# Fitting a minibinder to 7-carboxy-7-deazaguanine synthase

The surface we are covering belongs to a bacterial 7-carboxy-7-deazaguanine synthase. It runs along a helix, across a largely hydrophobic stretch at the end of the chain, and out to neighboring strands and a loop. Our binder is a helical protein of 74 residues.

Target: MGYRVKEIVYTLQGEGANSGKAVVLCRFEGCNLNCSFCDTDYQGIDGPGGGEFSSASSLAEAVTERLQGQIDQPRVLCTGGEPLLQIDGQLTQAFHSKGFEILLETNGTIELPDGIDWVCVSPKEGREPVVKKGNELKLPFPQKNVDPGSYLSLDFERFYLQPISGIDLEENTRQAVEYCLNNPRWALSLQIHKYIGIP

Starting binder: GSRRYKFSEEQYKIIFKYLEKRAENFEKNPDDKKNLPDVENALLISFILYAKYKTPEAKEIFERFAELYEEAAQ

The two are predicted to dock like this:
Amino acid sequence: MGYRVKEIVYTLQGEGANSGKAVVLCRFEGCNLNCSFCDTDYQGIDGPGGGEFSSASSLAEAVTERLQGQIDQPRVLCTGGEPLLQIDGQLTQAFHSKGFEILLETNGTIELPDGIDWVCVSPKEGREPVVKKGNELKLPFPQKNVDPGSYLSLDFERFYLQPISGIDLEENTRQAVEYCLNNPRWALSLQIHKYIGIP
Amino acid sequence: GSRRYKFSEEQYKIIFKYLEKRAENFEKNPDDKKNLPDVENALLISFILYAKYKTPEAKEIFERFAELYEEAAQ
Repeated sequence: MGYRVKEIVYTLQGEGANSGKAVVLCRFEGCNLNCSFCDTDYQGIDGPGGGEFSSASSLAEAVTERLQGQIDQPRVLCTGGEPLLQIDGQLTQAFHSKGFEILLETNGTIELPDGIDWVCVSPKEGREPVVKKGNELKLPFPQKNVDPGSYLSLDFERFYLQPISGIDLEENTRQAVEYCLNNPRWALSLQIHKYIGIP
Repeated sequence: GSRRYKFSEEQYKIIFKYLEKRAENFEKNPDDKKNLPDVENALLISFILYAKYKTPEAKEIFERFAELYEEAAQ
């Protein structure tokens, strides 16, 4: 079997602490959750650069090709669906052999392999994360029956609230900002790519 | 697909208030390199506000974060 990838795109990270950094975005196909507020198409392998990759080295080569010769501080952003359904030690080693820093966006319900350089966990209602340590916790906000304060005991360096997009985005943004103003351990993460029109 | 979102006037005002508070906090210890990723995030948000609205106050807050970035990066 191999790795099933929806798309591979050279772009900017639009969210969280790495906003504005150039990345090769690698979106893995499939997810283990059915979140009603998910705004990303991760189904299928039909996006730019997408496909089935028979080995870790073949995927790492495809990701490298998207750099088009830009080799200074290469970063791969592993996102999806849920990348931890597929990412393993062979893949992290293959990315590192190409010089990549590996940034991960995960719902946190599956244990990490070795070799992830930046861990961003985005918890979802009803699913307590098994990943309890990382670089940032980026909470889609608001979620029914979720108190953001309940995550502060986890071992994360940074805590972000990210307004859930869609029909309620304006109200969600207002609520997220008010929460951050009243709870300064939390910072605001906007999905900047949606405001400037990039993938 | 990607859609270009707009900030309402109310969103502008509340995000601007948030950025002011973040800048005040970073200015307490402006050369702390541990803040650099958070300063970069706020800088980018402030740039988007300025690019969309071009107000004098949005320009000023963007420049505050640009200075904070330089101090933290040194």

Every structure and outcome here is computed, and none has been checked by experiment. Residues named by letter and number, such as E170, are the target's, while "position 10" and the like refer to the binder. Each step is compared with the working design, the best so far.

## The first helix and its leading loop

Step 1 is E to T at position 10. Here's the deal: predicted binding is about the same. The glutamate has no steady partner and the threonine only grazes E170, so we keep the starting design.

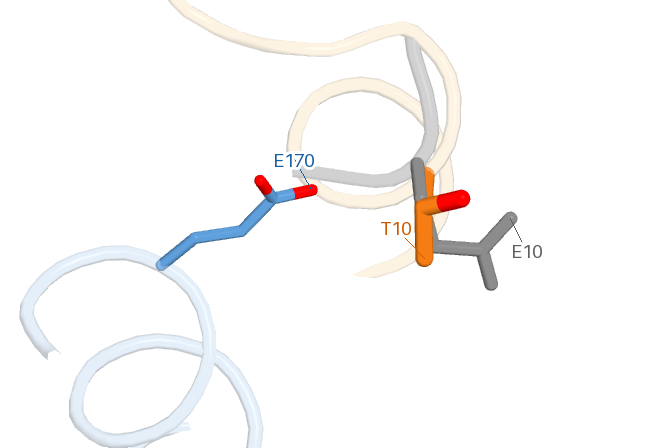
E to T at position 10 near E170, with the old side chain gray, the new one orange and the target blue. In every panel, a dashed line is a polar contact in that particular model; a bond that most other predictions lack is treated as absent in the text.

Step 2 combines Y to L at position 5, Q to K at 11, D to V at 38 and N to I at 41. Of the two, the working design is the better predicted binder. The variant has no reliable pose. Plausibly it misses the aspartate's salt bridge to R158 or the asparagine's hydrogen bond to the L188 backbone, but we cannot separate the causes.

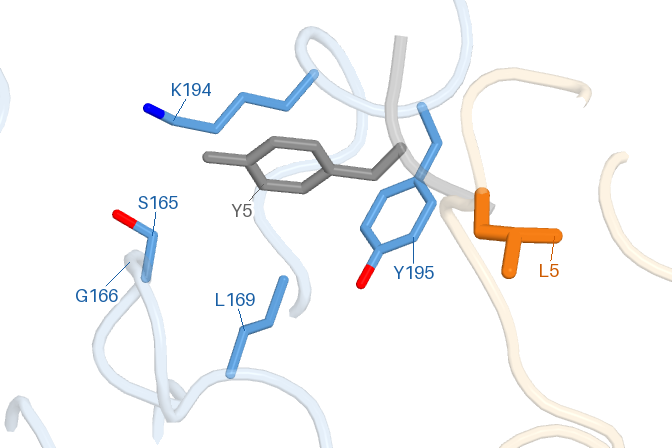
Y to L at position 5, laid onto the earlier pose, with S165, L169, K194 and Y195.

Step 3 is F to L at position 7. In predicted binding, the result is a large gain. Phenylalanine rests against L190 and Y195, whereas leucine just brushes Y195. Elsewhere, positions 4, 37 and 45 pick up G197, A17 and L188, while position 48 loses I196. Perhaps the smaller side chain lets the binder settle, though its own contacts don't explain the gain. We carry leucine forward.

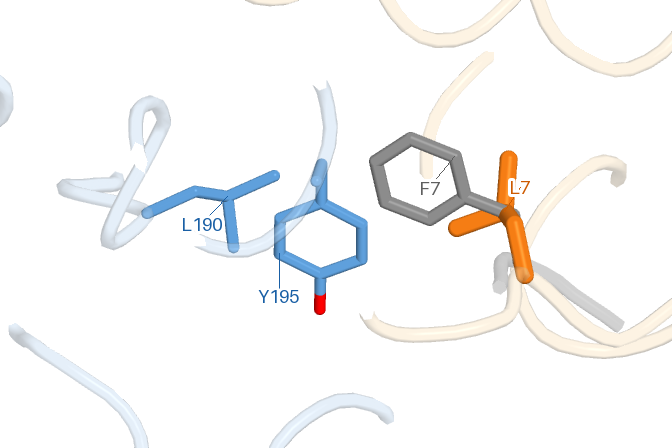
F to L at position 7, beside L190 and Y195.

Step 4 brings R to P at position 4, E to T at 10, I to A at 14 and P to L at 37. The predicted effect on binding is favorable. Proline keeps the contact with I196 and G197, and alanine still reaches V177. Threonine replaces a negative charge near E170 with a hydrogen bond to it and touches R174. Leucine extends the packing from A17 to W118 and R158. No single mutation can claim the credit, and all four enter the working design.

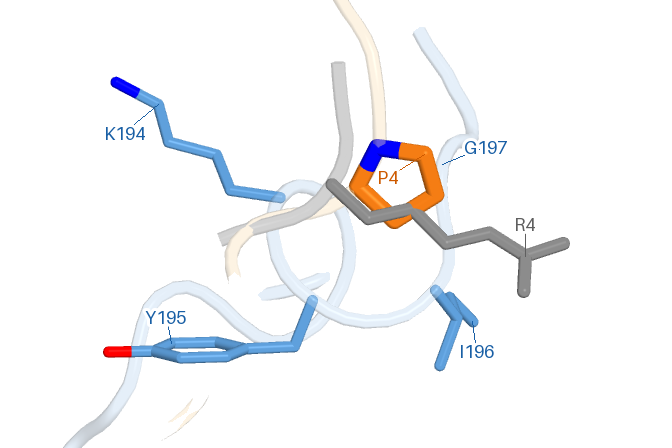
R to P at position 4, beside K194, Y195, I196 and G197.

Step 5, Y to M at position 5, is not expected to alter affinity. Methionine lies against L169, K194 and Y195 just as tyrosine does, and the backbone hydrogen bond to K194 survives. The ring seems dispensable, but tyrosine stays.

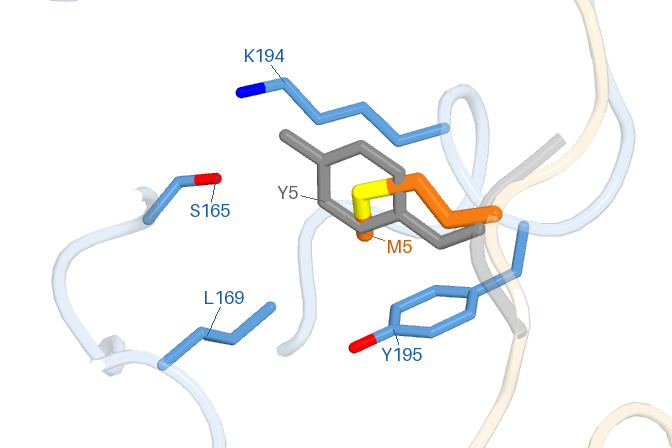
Y to M at position 5, with S165, L169, K194 and Y195.

## The hydrophobic stretch and the helix beside it

Step 6 grafts in I to Y at position 45, leaving the modelled grip unchanged. Isoleucine touches L190; tyrosine adds S189 and I192 and hydrogen-bonds to the backbone of L188 and L190. However, positions 38 and 41 lose Y160 and position 48 loses Y195, so the gains may simply cancel. We keep isoleucine.

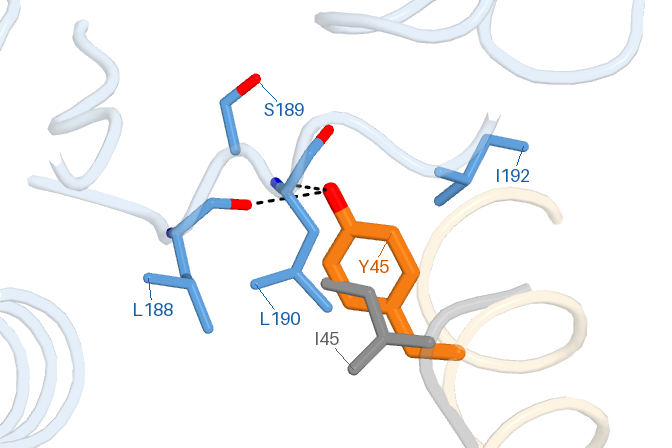
I to Y at position 45, along L188, S189, L190 and I192.

Step 7 is Q to D at position 11. Here the story is much weaker predicted binding. Glutamine hydrogen-bonds to T173 and Y195. The shorter aspartate loses those bonds and puts a negative charge beside E170, a likely double penalty. Glutamine stays.

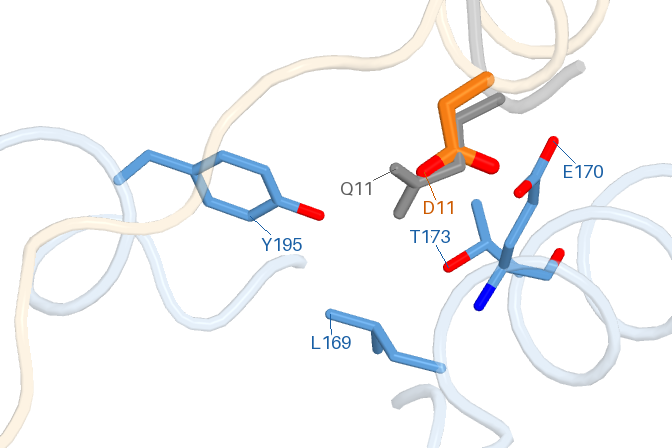
Q to D at position 11, among L169, E170, T173 and Y195.

Step 8 makes P to R at position 4, S to D at 8, K to S at 21 and I to E at 48. Of the two, the working design is predicted to bind far better. Arginine finds no steady partner, aspartate swaps a hydrogen bond to E170 for likely repulsion, and serine scarcely reaches L181. Glutamate brings charge against the greasy L190 and I192. The pose shifts and position 5 lets go of K194, so we move on without these.

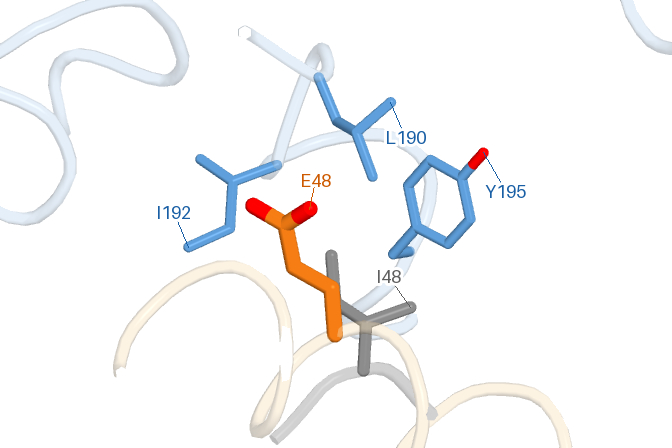
I to E at position 48, with L190, I192 and Y195.

Step 9 is R to L at position 3, T to A at 10, K to E at 17 and L to Q at 44. The computed result is a loss of binding. Position 3 hardly participates either way, and glutamate leans on L181. Alanine gives up the hydrogen bond to E170, while glutamine sets a polar group against S19 and I192 where leucine sits. Either may contribute, and we keep nothing.

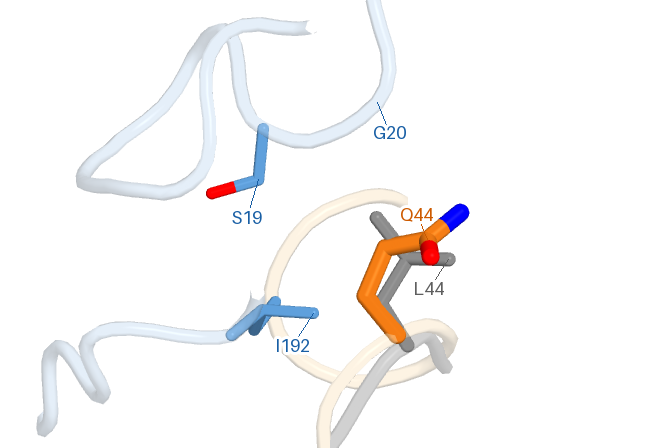
L to Q at position 44, beside S19, G20 and I192.

## Across to the strands and loop

Step 10 combines A to M at position 14, K to V at 17, N to F at 41 and L to H at 44. The predicted effect is strongly unfavorable, and the variant cannot be placed with confidence. In the working design, which we keep, asparagine 41 of the binder hydrogen-bonds to the G16 backbone. Phenylalanine cannot do that, and new rings at both 41 and 44 may crowd the site.

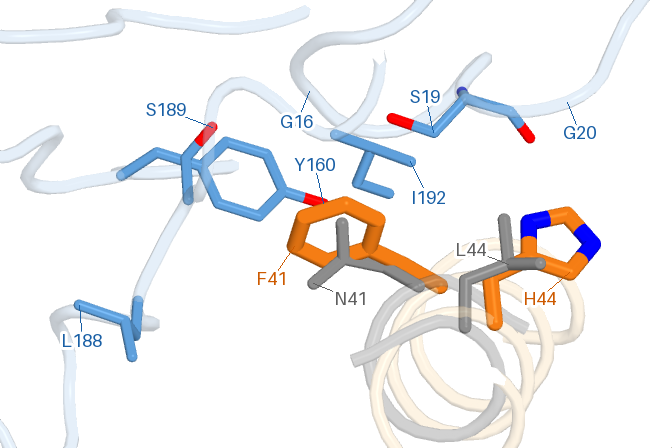
N to F at position 41 and L to H at 44, near G16, S19, Y160 and I192.

Step 11 incorporates Q to E at position 11, I to Q at 15, N to K at 35 and I to A at 48, and is expected to reduce affinity sharply. Again there is no dependable pose. The old contacts suggest hazards: glutamate would approach E170, lysine would replace a hydrogen-bond partner of the positive R158, and positions 15 and 48 would offer less hydrophobic cover for L190 and I192. The working design stands.

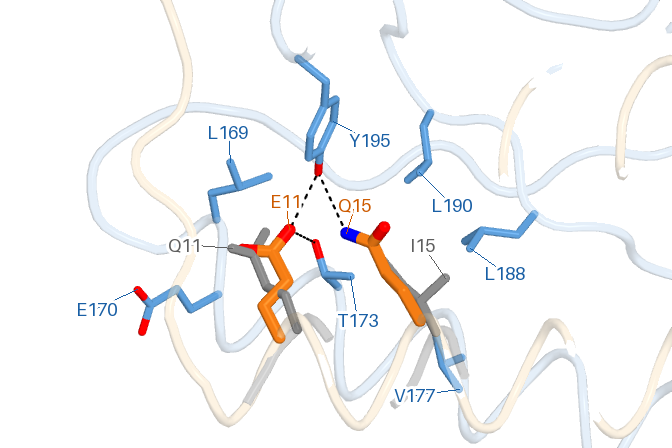
Q to E at position 11 and I to Q at 15, near E170, T173, L190 and Y195.

Step 12 grafts in T to N at position 10, K to I at 17, D to L at 38 and N to E at 41, greatly loosening the modelled grip. Position 10 still hydrogen-bonds to E170, and 17 remains marginal. But leucine forfeits the salt bridge to R158 and the hydrogen bond to Y160, and glutamate loses the bond to G16. That polar cluster is the likeliest explanation, and we leave it intact.

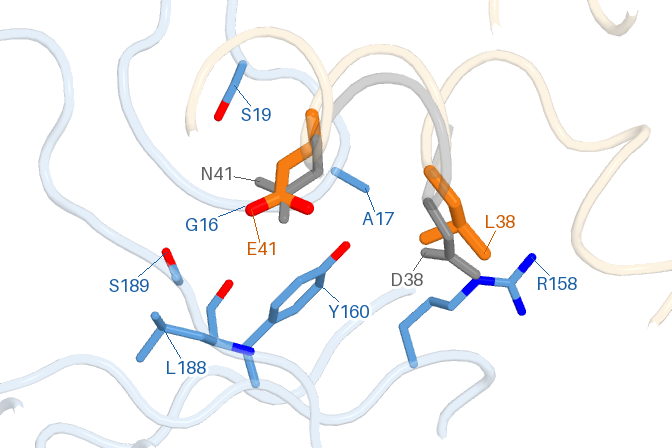
N to E at position 41 and D to L at 38, near G16, R158 and Y160.

## Around E170 and Y195

Step 13 is S to T at position 8. The upshot is about the same predicted binding. Both side chains offer E170 a hydroxyl and both hydrogen-bond to it, so the extra methyl seems immaterial. Serine stays.

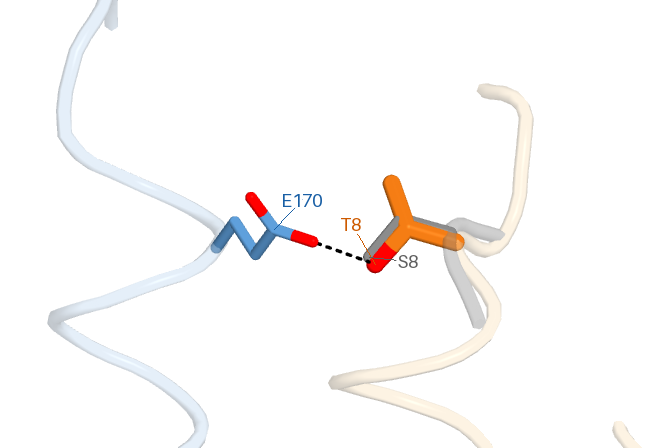
S to T at position 8, beside E170.

Step 14 is L to H at position 7. Of the two, the working design is by far the better predicted binder. Leucine by now packs against Y195, while histidine makes no lasting contact. Position 4 also loses I196 and G197, and position 10 its bond to E170. A polar ring apparently unsettles this corner, so we keep leucine.

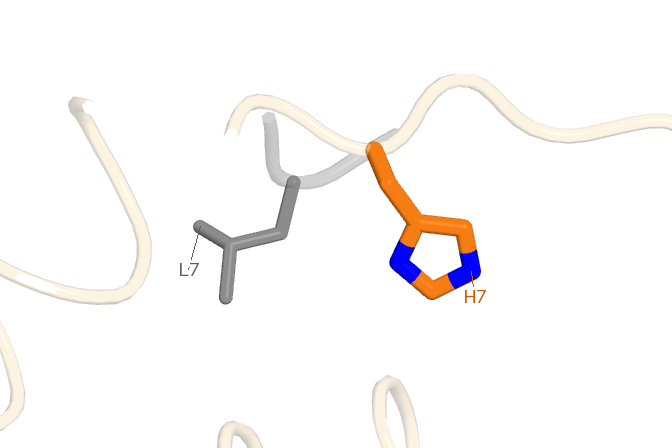
L to H at position 7, with the old binder laid onto the new pose and no target residue near enough to draw.

Step 15 is Y to E at position 5, Q to M at 11, K to Q at 52 and L to I at 68. For predicted binding, the result is parity. Glutamate loses L169 but keeps the backbone bond to K194. Methionine trades glutamine's hydrogen bonds for packing that includes L169, possibly compensating. Position 52 loses its bond to the Y195 backbone, and 68 has no steady contact. We adopt none.

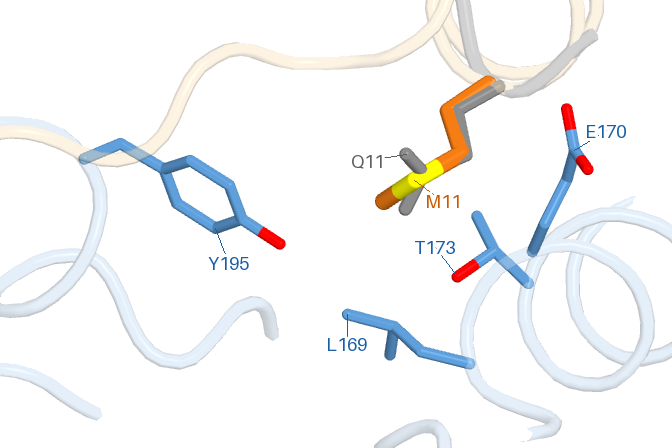
Q to M at position 11, among L169, E170, T173 and Y195.

## The rim and the core

Step 16, K to R at position 17, has a null predicted effect. Lysine skims L181; arginine rests on it and forms a salt bridge with E178. Such a pairing may gain little if water competes for both charges. Lysine stays.

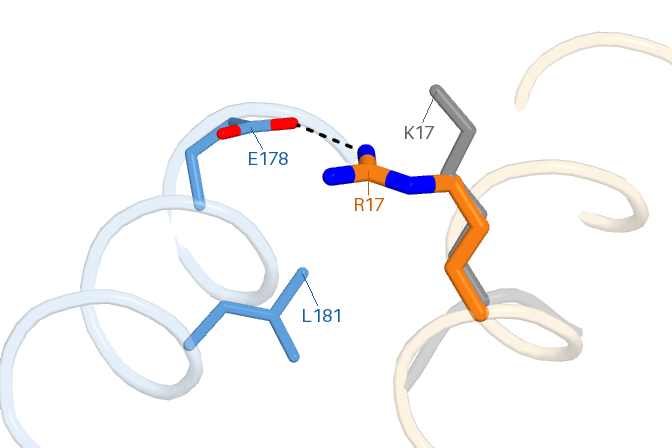
K to R at position 17, with E178 and L181.

Step 17 incorporates Y to M at position 5, L to F at 7, T to V at 10 and K to Q at 52, with no expected change in affinity. The K194 backbone bond persists, phenylalanine regains L190, valine touches E170 and R174 without a hydrogen bond, and glutamine only grazes Y195. So leucine's earlier advantage may depend on its neighbors, or be offset here. The working design is unchanged.

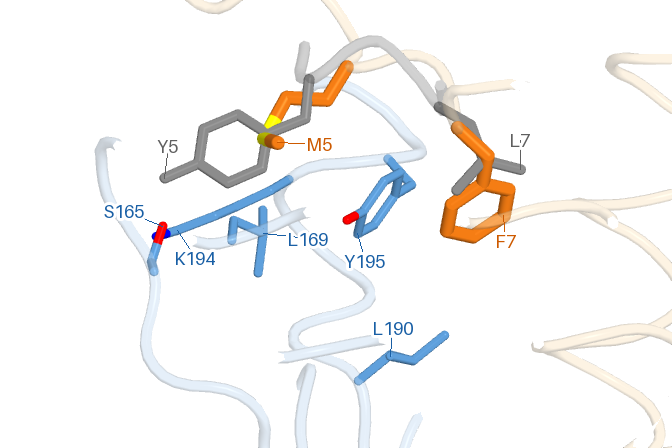
Y to M at position 5 and L to F at 7, near L169, L190, K194 and Y195.

Step 18 grafts in L to I at position 44, and the modelled grip is about the same. Isoleucine loses S19 but keeps I192, suggesting that the hydrophobic contact matters more. We keep leucine.

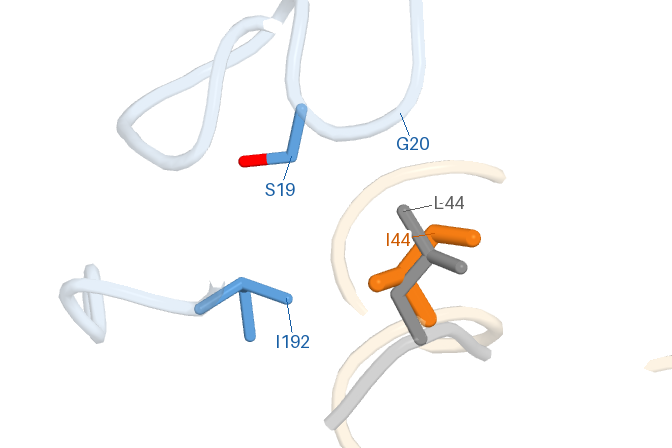
L to I at position 44, beside S19, G20 and I192.

## What the surface asks for

The best design comes from step 4, with proline at position 4, leucine at 7, threonine at 10, alanine at 14 and leucine at 37. It is predicted to bind far better than the start, with a confidently modelled interface.

Final binder: GSRPYKLSETQYKAIFKYLEKRAENFEKNPDDKKNLLDVENALLISFILYAKYKTPEAKEIFERFAELYEEAAQ

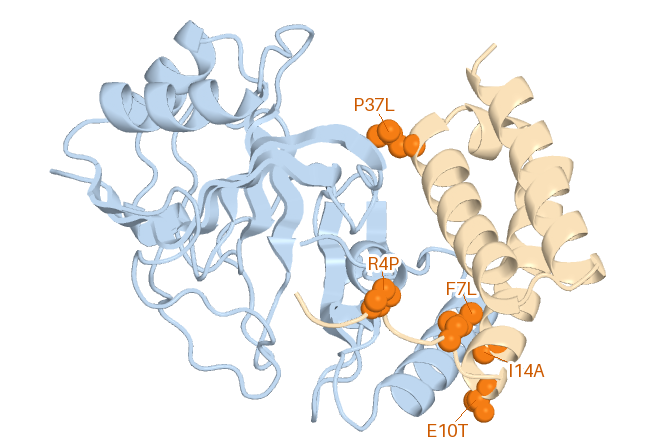
The final complex, with the target pale blue, the binder pale orange and the side chains changed from the start as orange spheres.

The predictions favor a hydrophobic center: leucine at position 7 against Y195, and nonpolar side chains at 15, 44 and 48 over L190 and I192. Position 45 accepts isoleucine or tyrosine. Position 5 tolerates varied side chains while its backbone pairs with K194. The tyrosine at 18 lies across V177, C180 and L188, although no step tests it.

Facing E170, they favor a small hydroxyl at position 8 and uncharged residues at 10 and 11. Toward the strands, they favor keeping aspartate at 38 for R158 and Y160 and asparagine at 41 for the G16 backbone, with leucine at 37 against W118, though this evidence comes from grouped mutations.

The clearest things to avoid are aspartate at position 11 and histidine at 7. More tentatively, avoid acids at 8 and 48 and disruption of the polar cluster at 38 and 41. Extra contacts at 17 or 45 bring no predicted gain by themselves.